# A nanobody against a Muribaculaceae aspartyl protease

The target is an aspartyl protease from Muribaculaceae, possibly a single domain of the full protein.

Target sequence: MSISIANSIQCVGLPIIVTSTKPHLNFLVDTGASHNVIFSFVYEGLLDFFTKLGTEGTTFGIEGNMIKTQEVKAVITFGEKPSETVFSVIEADEAVNHLEESNGFQLHGILGVDFLTKNKWIIDFDKLKITLPSE

Starting nanobody: QVQLVESGGGLVRTGGSLRLSCAASGSDIDSYYMKWYRQAPGLQREWIATIRRDGTVEYASSVEGRFTGSRENEETVYLYLNNLEPEDTAVYYCEVFDTDETRLYWGQGTQVTVSS

In silico complex, binder last:
Amino acid sequence: MSISIANSIQCVGLPIIVTSTKPHLNFLVDTGASHNVIFSFVYEGLLDFFTKLGTEGTTFGIEGNMIKTQEVKAVITFGEKPSETVFSVIEADEAVNHLEESNGFQLHGILGVDFLTKNKWIIDFDKLKITLPSE
Amino acid sequence: QVQLVESGGGLVRTGGSLRLSCAASGSDIDSYYMKWYRQAPGLQREWIATIRRDGTVEYASSVEGRFTGSRENEETVYLYLNNLEPEDTAVYYCEVFDTDETRLYWGQGTQVTVSS
Repeated sequence: MSISIANSIQCVGLPIIVTSTKPHLNFLVDTGASHNVIFSFVYEGLLDFFTKLGTEGTTFGIEGNMIKTQEVKAVITFGEKPSETVFSVIEADEAVNHLEESNGFQLHGILGVDFLTKNKWIIDFDKLKITLPSE
Repeated sequence: QVQLVESGGGLVRTGGSLRLSCAASGSDIDSYYMKWYRQAPGLQREWIATIRRDGTVEYASSVEGRFTGSRENEETVYLYLNNLEPEDTAVYYCEVFDTDETRLYWGQGTQVTVSS
């Protein structure tokens, strides 16, 4: 099955997808990120949706810097495919706030290479869609 | 829809005090928290305090001991600013996250100006 990214690219200039079930969360698809991010305001606002994992985790940012973060998990669904997904909780920066202010669009997190490769997503920038494998 | 209105800002001298308030209005408010932030010109927004539904409050280290947050009810919170310094000059914003819409709301802000 396929999910269009044409509207998100046209409106905000980025490949953004939304979960298919509540809570509806907008994720940036980011091939430059190794791990998944959920912004702290989302985690704090949806505590029942997330499960805290163990003790404090360690992750790397895009530039390879070691960042100690709280790790959490949740089941997110795209199409009809639920995926138990681990996120690092990170505070949203100015760029995220700018998207909300200029477009009325709220970014909730980032899906990184770990998620994309685990779920075998195909990103098609010619057809502006993401293809998910058949079961 | 949620609308937030901050009030209580103004001009005050160093060492002075102010009480800020934030009132949320709208048909349904379902949120675990209301937060205070501030932003001085040319700087990033700075988290100040988180006031949770049960009335517990967390503070940024920069204001702990000088600022006190409290909750009147599910729709209204306060921030008491004491022993104000010129570096506390900023626009103060209130934030809430609506769980049903998965949407962050901000108020218009209230200006606090601390003179020497």

The site includes a largely helical stretch from S40 to D48, a helix bearing N97, E100 and E101, and loops carrying P23 to L25, E91, Q106 and H108. Numbering is sequential along each chain and follows no antibody scheme. All structures and outcomes here are computed, and none has been measured.

At the start, the nanobody's CDR1 lies against the first stretch, where its K35 pairs with target E44. Framework residue R45 pairs with target E101, while CDR3 reaches across target F41 and L46 to the loops. Each step mutates the best design so far and is compared with it.

## CDR3 beside Q106 and H108

Step 1, L104R, is predicted to improve binding and is carried forward. The binder's leucine packs on target F41 and makes a backbone hydrogen bond to Q106. Arginine keeps both, adding a hydrogen bond to N97 and a salt bridge with E100. It probably suits this spot because its long stem covers the aromatic ring while its charged tip reaches polar partners. Elsewhere, binder Y33 gains packing on F41, and binder Y37 a hydrogen bond to E91.

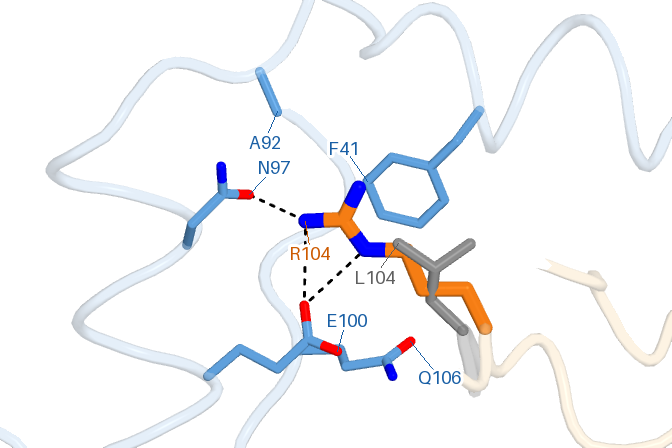
L104R is shown with target F41, N97, E100 and Q106, with the old side chain gray, the new one orange and target residues blue. These views use one predicted model apiece and draw its polar contacts as dashes; the discussion ignores those that don't recur across predictions.

Step 2, R104I, is predicted to impair binding severely. Isoleucine retains the contacts with target F41 and Q106 but has no polar group for N97 or E100, and the bond from binder Y37 to E91 disappears. Hydrophobic packing alone seems a poor substitute.

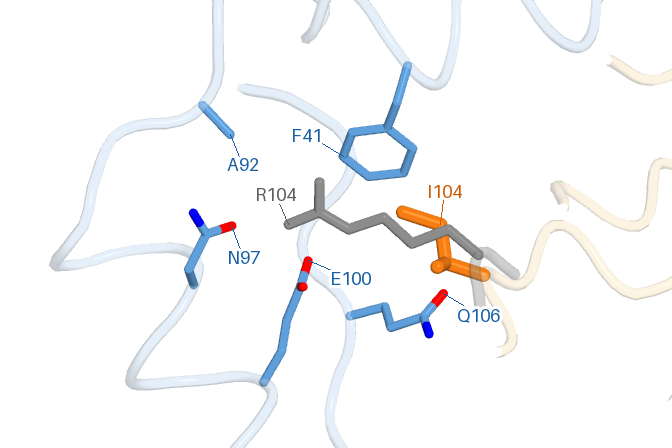
R104I is shown with target F41, N97, E100 and Q106.

In step 3, T102F/R103E comes out behind in the prediction. At binder position 102, phenylalanine packs on target P23, H24 and L46, giving up threonine's contact with L25 and its hydrogen bond to the H24 backbone. Next door, glutamate hardly reaches target Q106, against which arginine rests. Either mutation could be responsible.

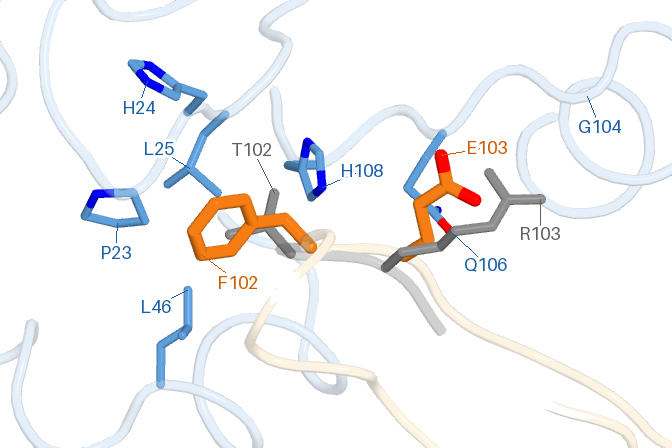
T102F/R103E is shown with target P23, H24, L25, L46 and Q106.

Step 4, R103Y, is computed to be highly unfavorable. The model cannot place this variant on the target with confidence. The original arginine's modest packing on target Q106 does not explain so large an effect.

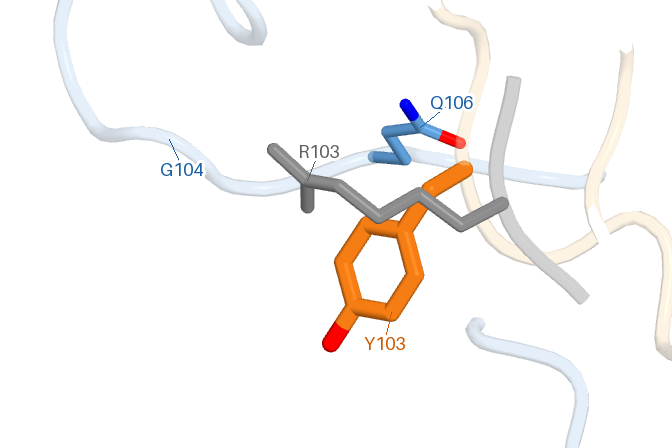
R103Y, laid onto the earlier design's pose, is shown with target G104 and Q106.

## CDR2 and CDR3 across the site

Step 5, T50R/T99S, is predicted to diminish binding. In CDR2, threonine only grazes target E44, whereas arginine forms salt bridges with E44 and E91. However, the smaller serine at 99 loses most of the packing on target L46, and binder Y33 loses its hold on F41. New salt bridges do not guarantee a net gain when other contacts give way.

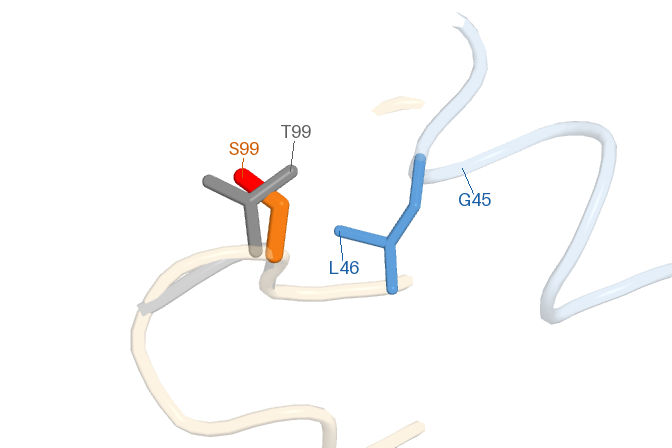
T99S is shown with target G45 and L46.

With step 6, R104Y, the design falls far behind in the prediction. Tyrosine packs on target F41 and Q106 and keeps the hydrogen bonds to N97 and Q106, but it cannot form the salt bridge with E100. Binder Y37 also loses its bond to E91. The result suggests that positive charge matters here, beyond size and hydrogen bonding.

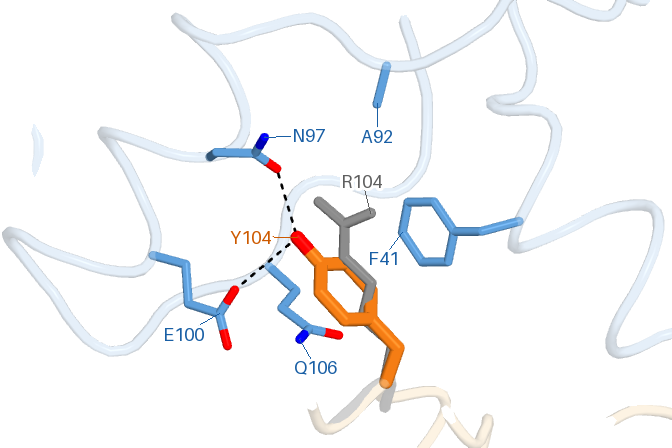
R104Y is shown with target F41, N97, E100 and Q106.

Step 7, T99I, is predicted to be tolerated, with essentially no change. Both β-branched side chains pack on target L46, and the more hydrophobic one finds no new partner. Threonine stays.

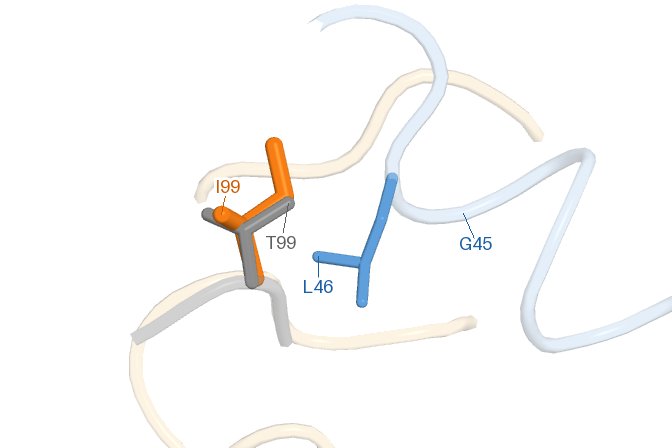
T99I is shown with target G45 and L46.

Step 8, E95Q/T102L, is predicted to boost binding, and both mutations are kept. Binder residue 95 only brushes target F41 in either form, though the mutation removes a negative charge near an acidic site. Leucine at 102 trades the H24 hydrogen bond and L25 contact for packing on H24, L46 and H108, while keeping P23 and the backbone bond to H108. Binder K35 also gains bonds to target S40 and E91, and F97 shifts from L46 to H108, while Y32 loses its bond to D48. Better packing and less repulsion may both contribute.

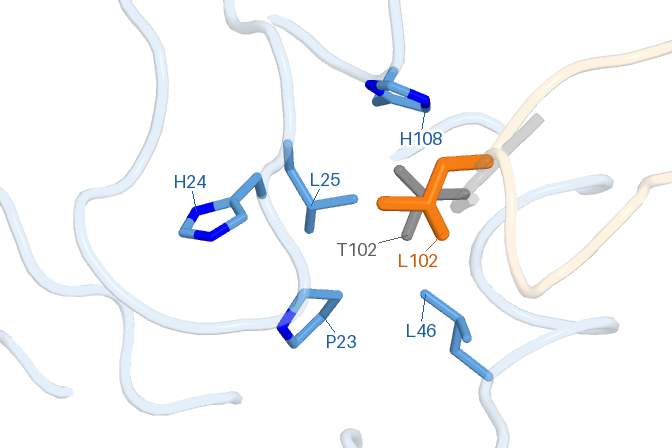
T102L is shown with target P23, H24, L25, L46 and H108.

## CDR1 and CDR3 against the F41 helix

Step 9, K35L/R104T, is predicted to be very damaging, and no reliable pose emerges. Before the change, binder K35 bonds to target S40, E44 and E91, and R104 pairs with E100. Neither replacement carries a charge, so losing these salt bridges is a plausible cause, although the two effects cannot be separated.

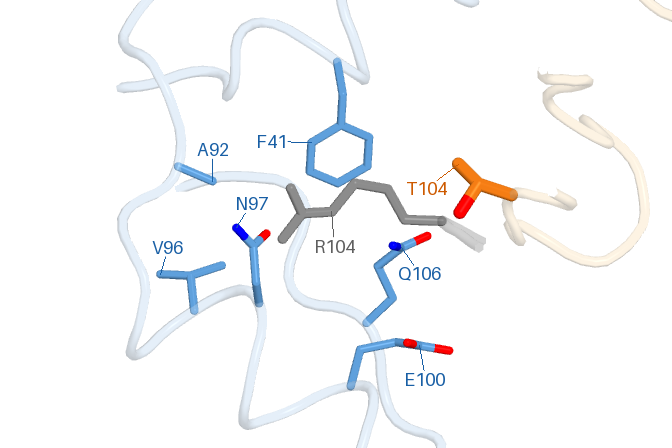
R104T is shown with target F41, N97, E100 and Q106.

In step 10, Y33F/F97Y is computed to be unfavorable. Without its hydroxyl, binder residue 33 loses the hydrogen bond to the target F41 backbone and packs only on E44. The new tyrosine at 97 takes over that bond but loses contact with V42 and H108, and binder K35 lets go of S40 and E91. Moving the hydroxyl between the rings apparently preserves one bond at the expense of the surrounding fit.

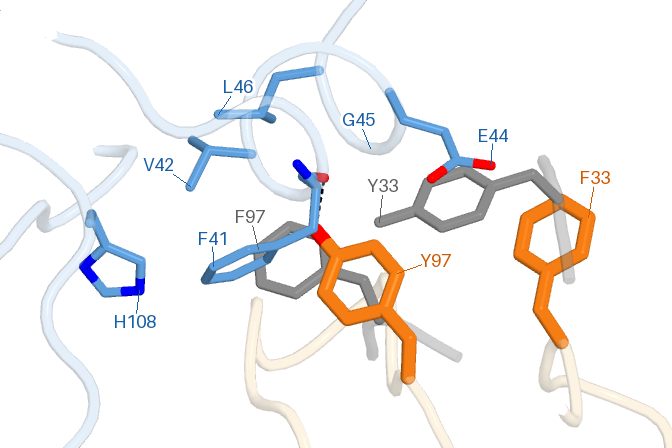
Y33F/F97Y is shown with target F41, V42, E44, G45 and H108.

Step 11, F97L/R104N, is predicted to diminish binding sharply, leaving the pose uncertain. It removes the binder ring that covers target F41, V42, G45 and H108, along with the charge that pairs with E100. Both replacements are smaller, and either could account for the loss.

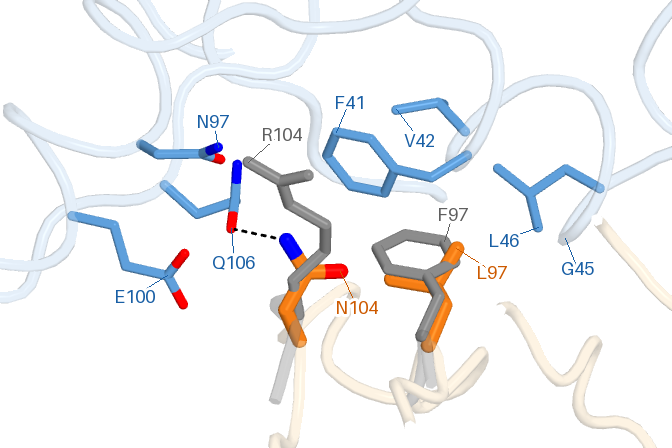
F97L/R104N is shown with target F41, V42, G45, N97 and E100.

Step 12, F97P, comes out far behind in the prediction, again without a trustworthy pose. Proline is unlikely to cover the target surface around F41 and G45 as phenylalanine does. It also restricts the backbone and may distort CDR3.

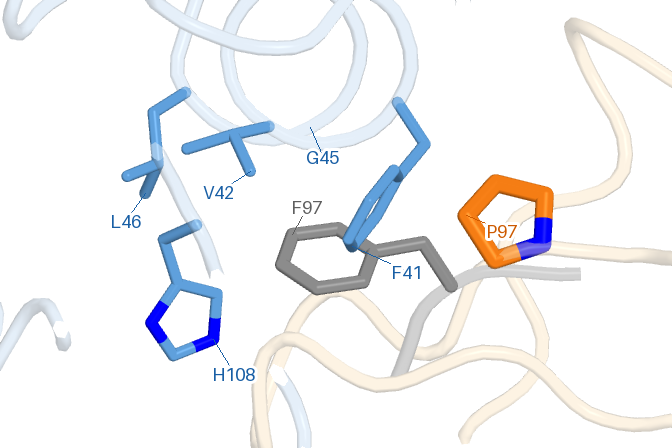
F97P is shown with target F41, V42, G45 and H108.

Step 13, Y32D/T99R, is predicted to be advantageous and becomes the best design so far. In CDR1, aspartate gives up tyrosine's packing on target G45 and makes little contact. Arginine at 99 keeps threonine's packing on L46 and adds a hydrogen bond to the G45 backbone and a salt bridge with D48. Binder F97 regains L46, while K35 loses S40. The arginine's reach offers a likely explanation, but neither mutation is tested alone.

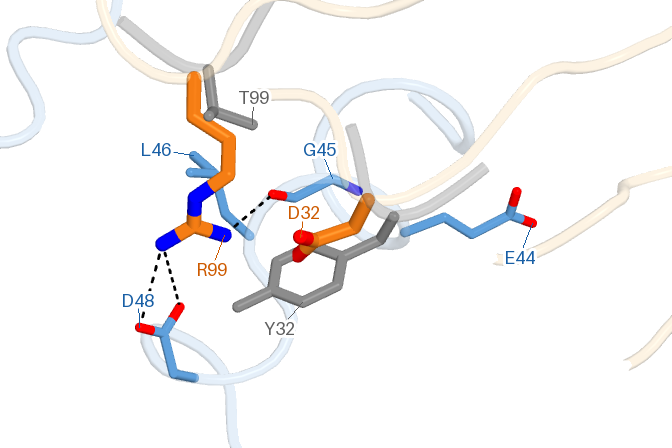
Y32D/T99R is shown with target E44, G45, L46 and D48.

## Around F41, E100 and the H24 loop

Step 14, Y33R/R104P, is computed to be strongly unfavorable. Arginine at 33 packs only on target E44, losing tyrosine's contacts with F41 and G45. Proline at 104 still touches F41 but loses N97, E100 and the backbone bond to Q106, perhaps because it has no amide hydrogen to donate. Binder R103 picks up a salt bridge with E100, which does not rescue the pair.

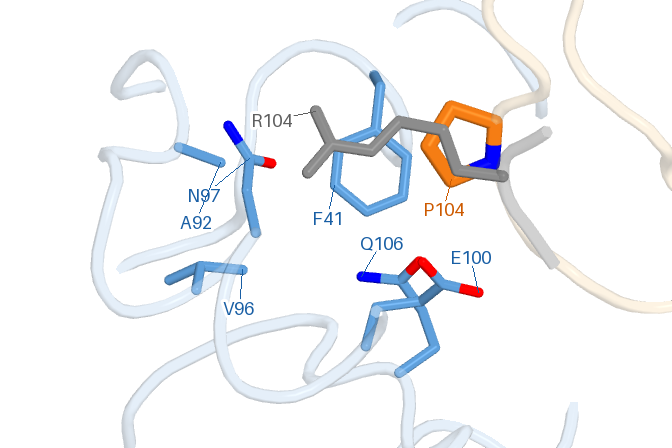
R104P is shown with target F41, N97, E100 and Q106.

Step 15, R104L, is predicted to impair binding. The restored leucine keeps target F41 and Q106 but loses N97 and E100. Binder R103 and R45 form new salt bridges with E100 and E94, yet these do not appear to replace an arginine that both packs and pairs from position 104.

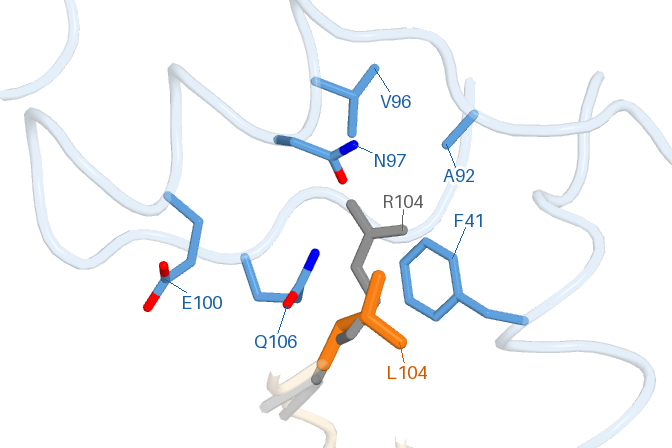
R104L is shown with target F41, N97, E100 and Q106.

In step 16, L102T/R104L is predicted to be severely damaging. Position 104 loses the same contacts as in step 15. Threonine at 102 recovers the hydrogen bond to target H24 and the contact with L25, but stops packing on P23, H24 and L46. Binder Y33 and Y37 also lose packing. Since the drop exceeds that of R104L alone, leucine at 102 seems to contribute in its own right.

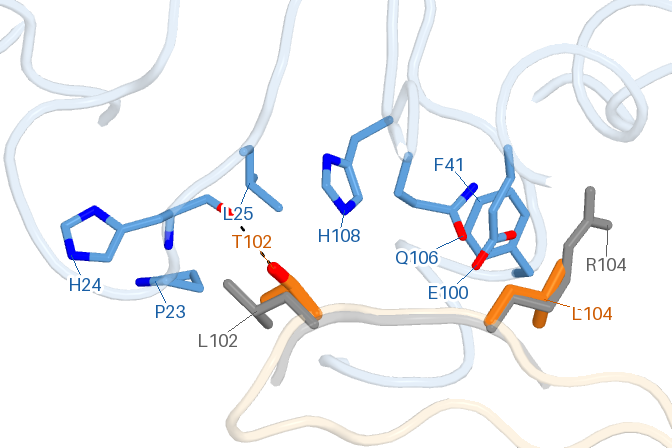
L102T/R104L is shown with target P23, H24, L25, F41, E100 and H108.

## The whole interface

The best design overall comes from step 13 and carries Y32D/E95Q/T99R/T102L/L104R. It is predicted to bind far better than the starting nanobody, with a confidently modelled interface.

Final sequence: QVQLVESGGGLVRTGGSLRLSCAASGSDIDSDYMKWYRQAPGLQREWIATIRRDGTVEYASSVEGRFTGSRENEETVYLYLNNLEPEDTAVYYCQVFDRDELRRYWGQGTQVTVSS

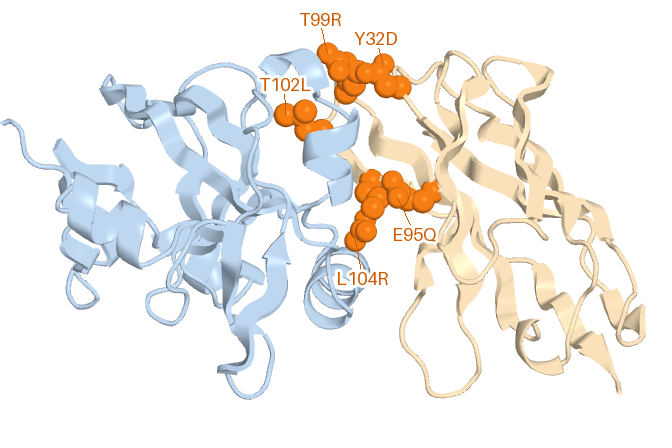
The final complex is shown with the target pale blue, the binder pale orange and side chains that differ from the start as orange spheres.

## What this target wants

The predictions favor a binder that covers the hydrophobic patch around target F41 and L46 and meets the surrounding acidic residues with positive charges. The clearest preference is for arginine at binder position 104, which packs on F41 while reaching N97 and E100. The patch is also covered by phenylalanine at 97, by leucine at 102, and by tyrosine at 33, whose hydroxyl bonds to the F41 backbone. Backbone hydrogen bonds from 102 and 104 tie CDR3 to target H108 and Q106.

Around the rim, the favored design pairs binder K35 with target E44, R99 with D48 and R45 with E101, while Y37 bonds to E91. Support for K35, Y33 and R99 comes from paired mutations, so it is less direct, and R45 and Y37 are never varied.

The predictions argue against uncharged residues at 104, proline at 97 and tyrosine in place of R103. They also caution against adding a salt bridge or hydrogen bond at the cost of the existing fit around target F41.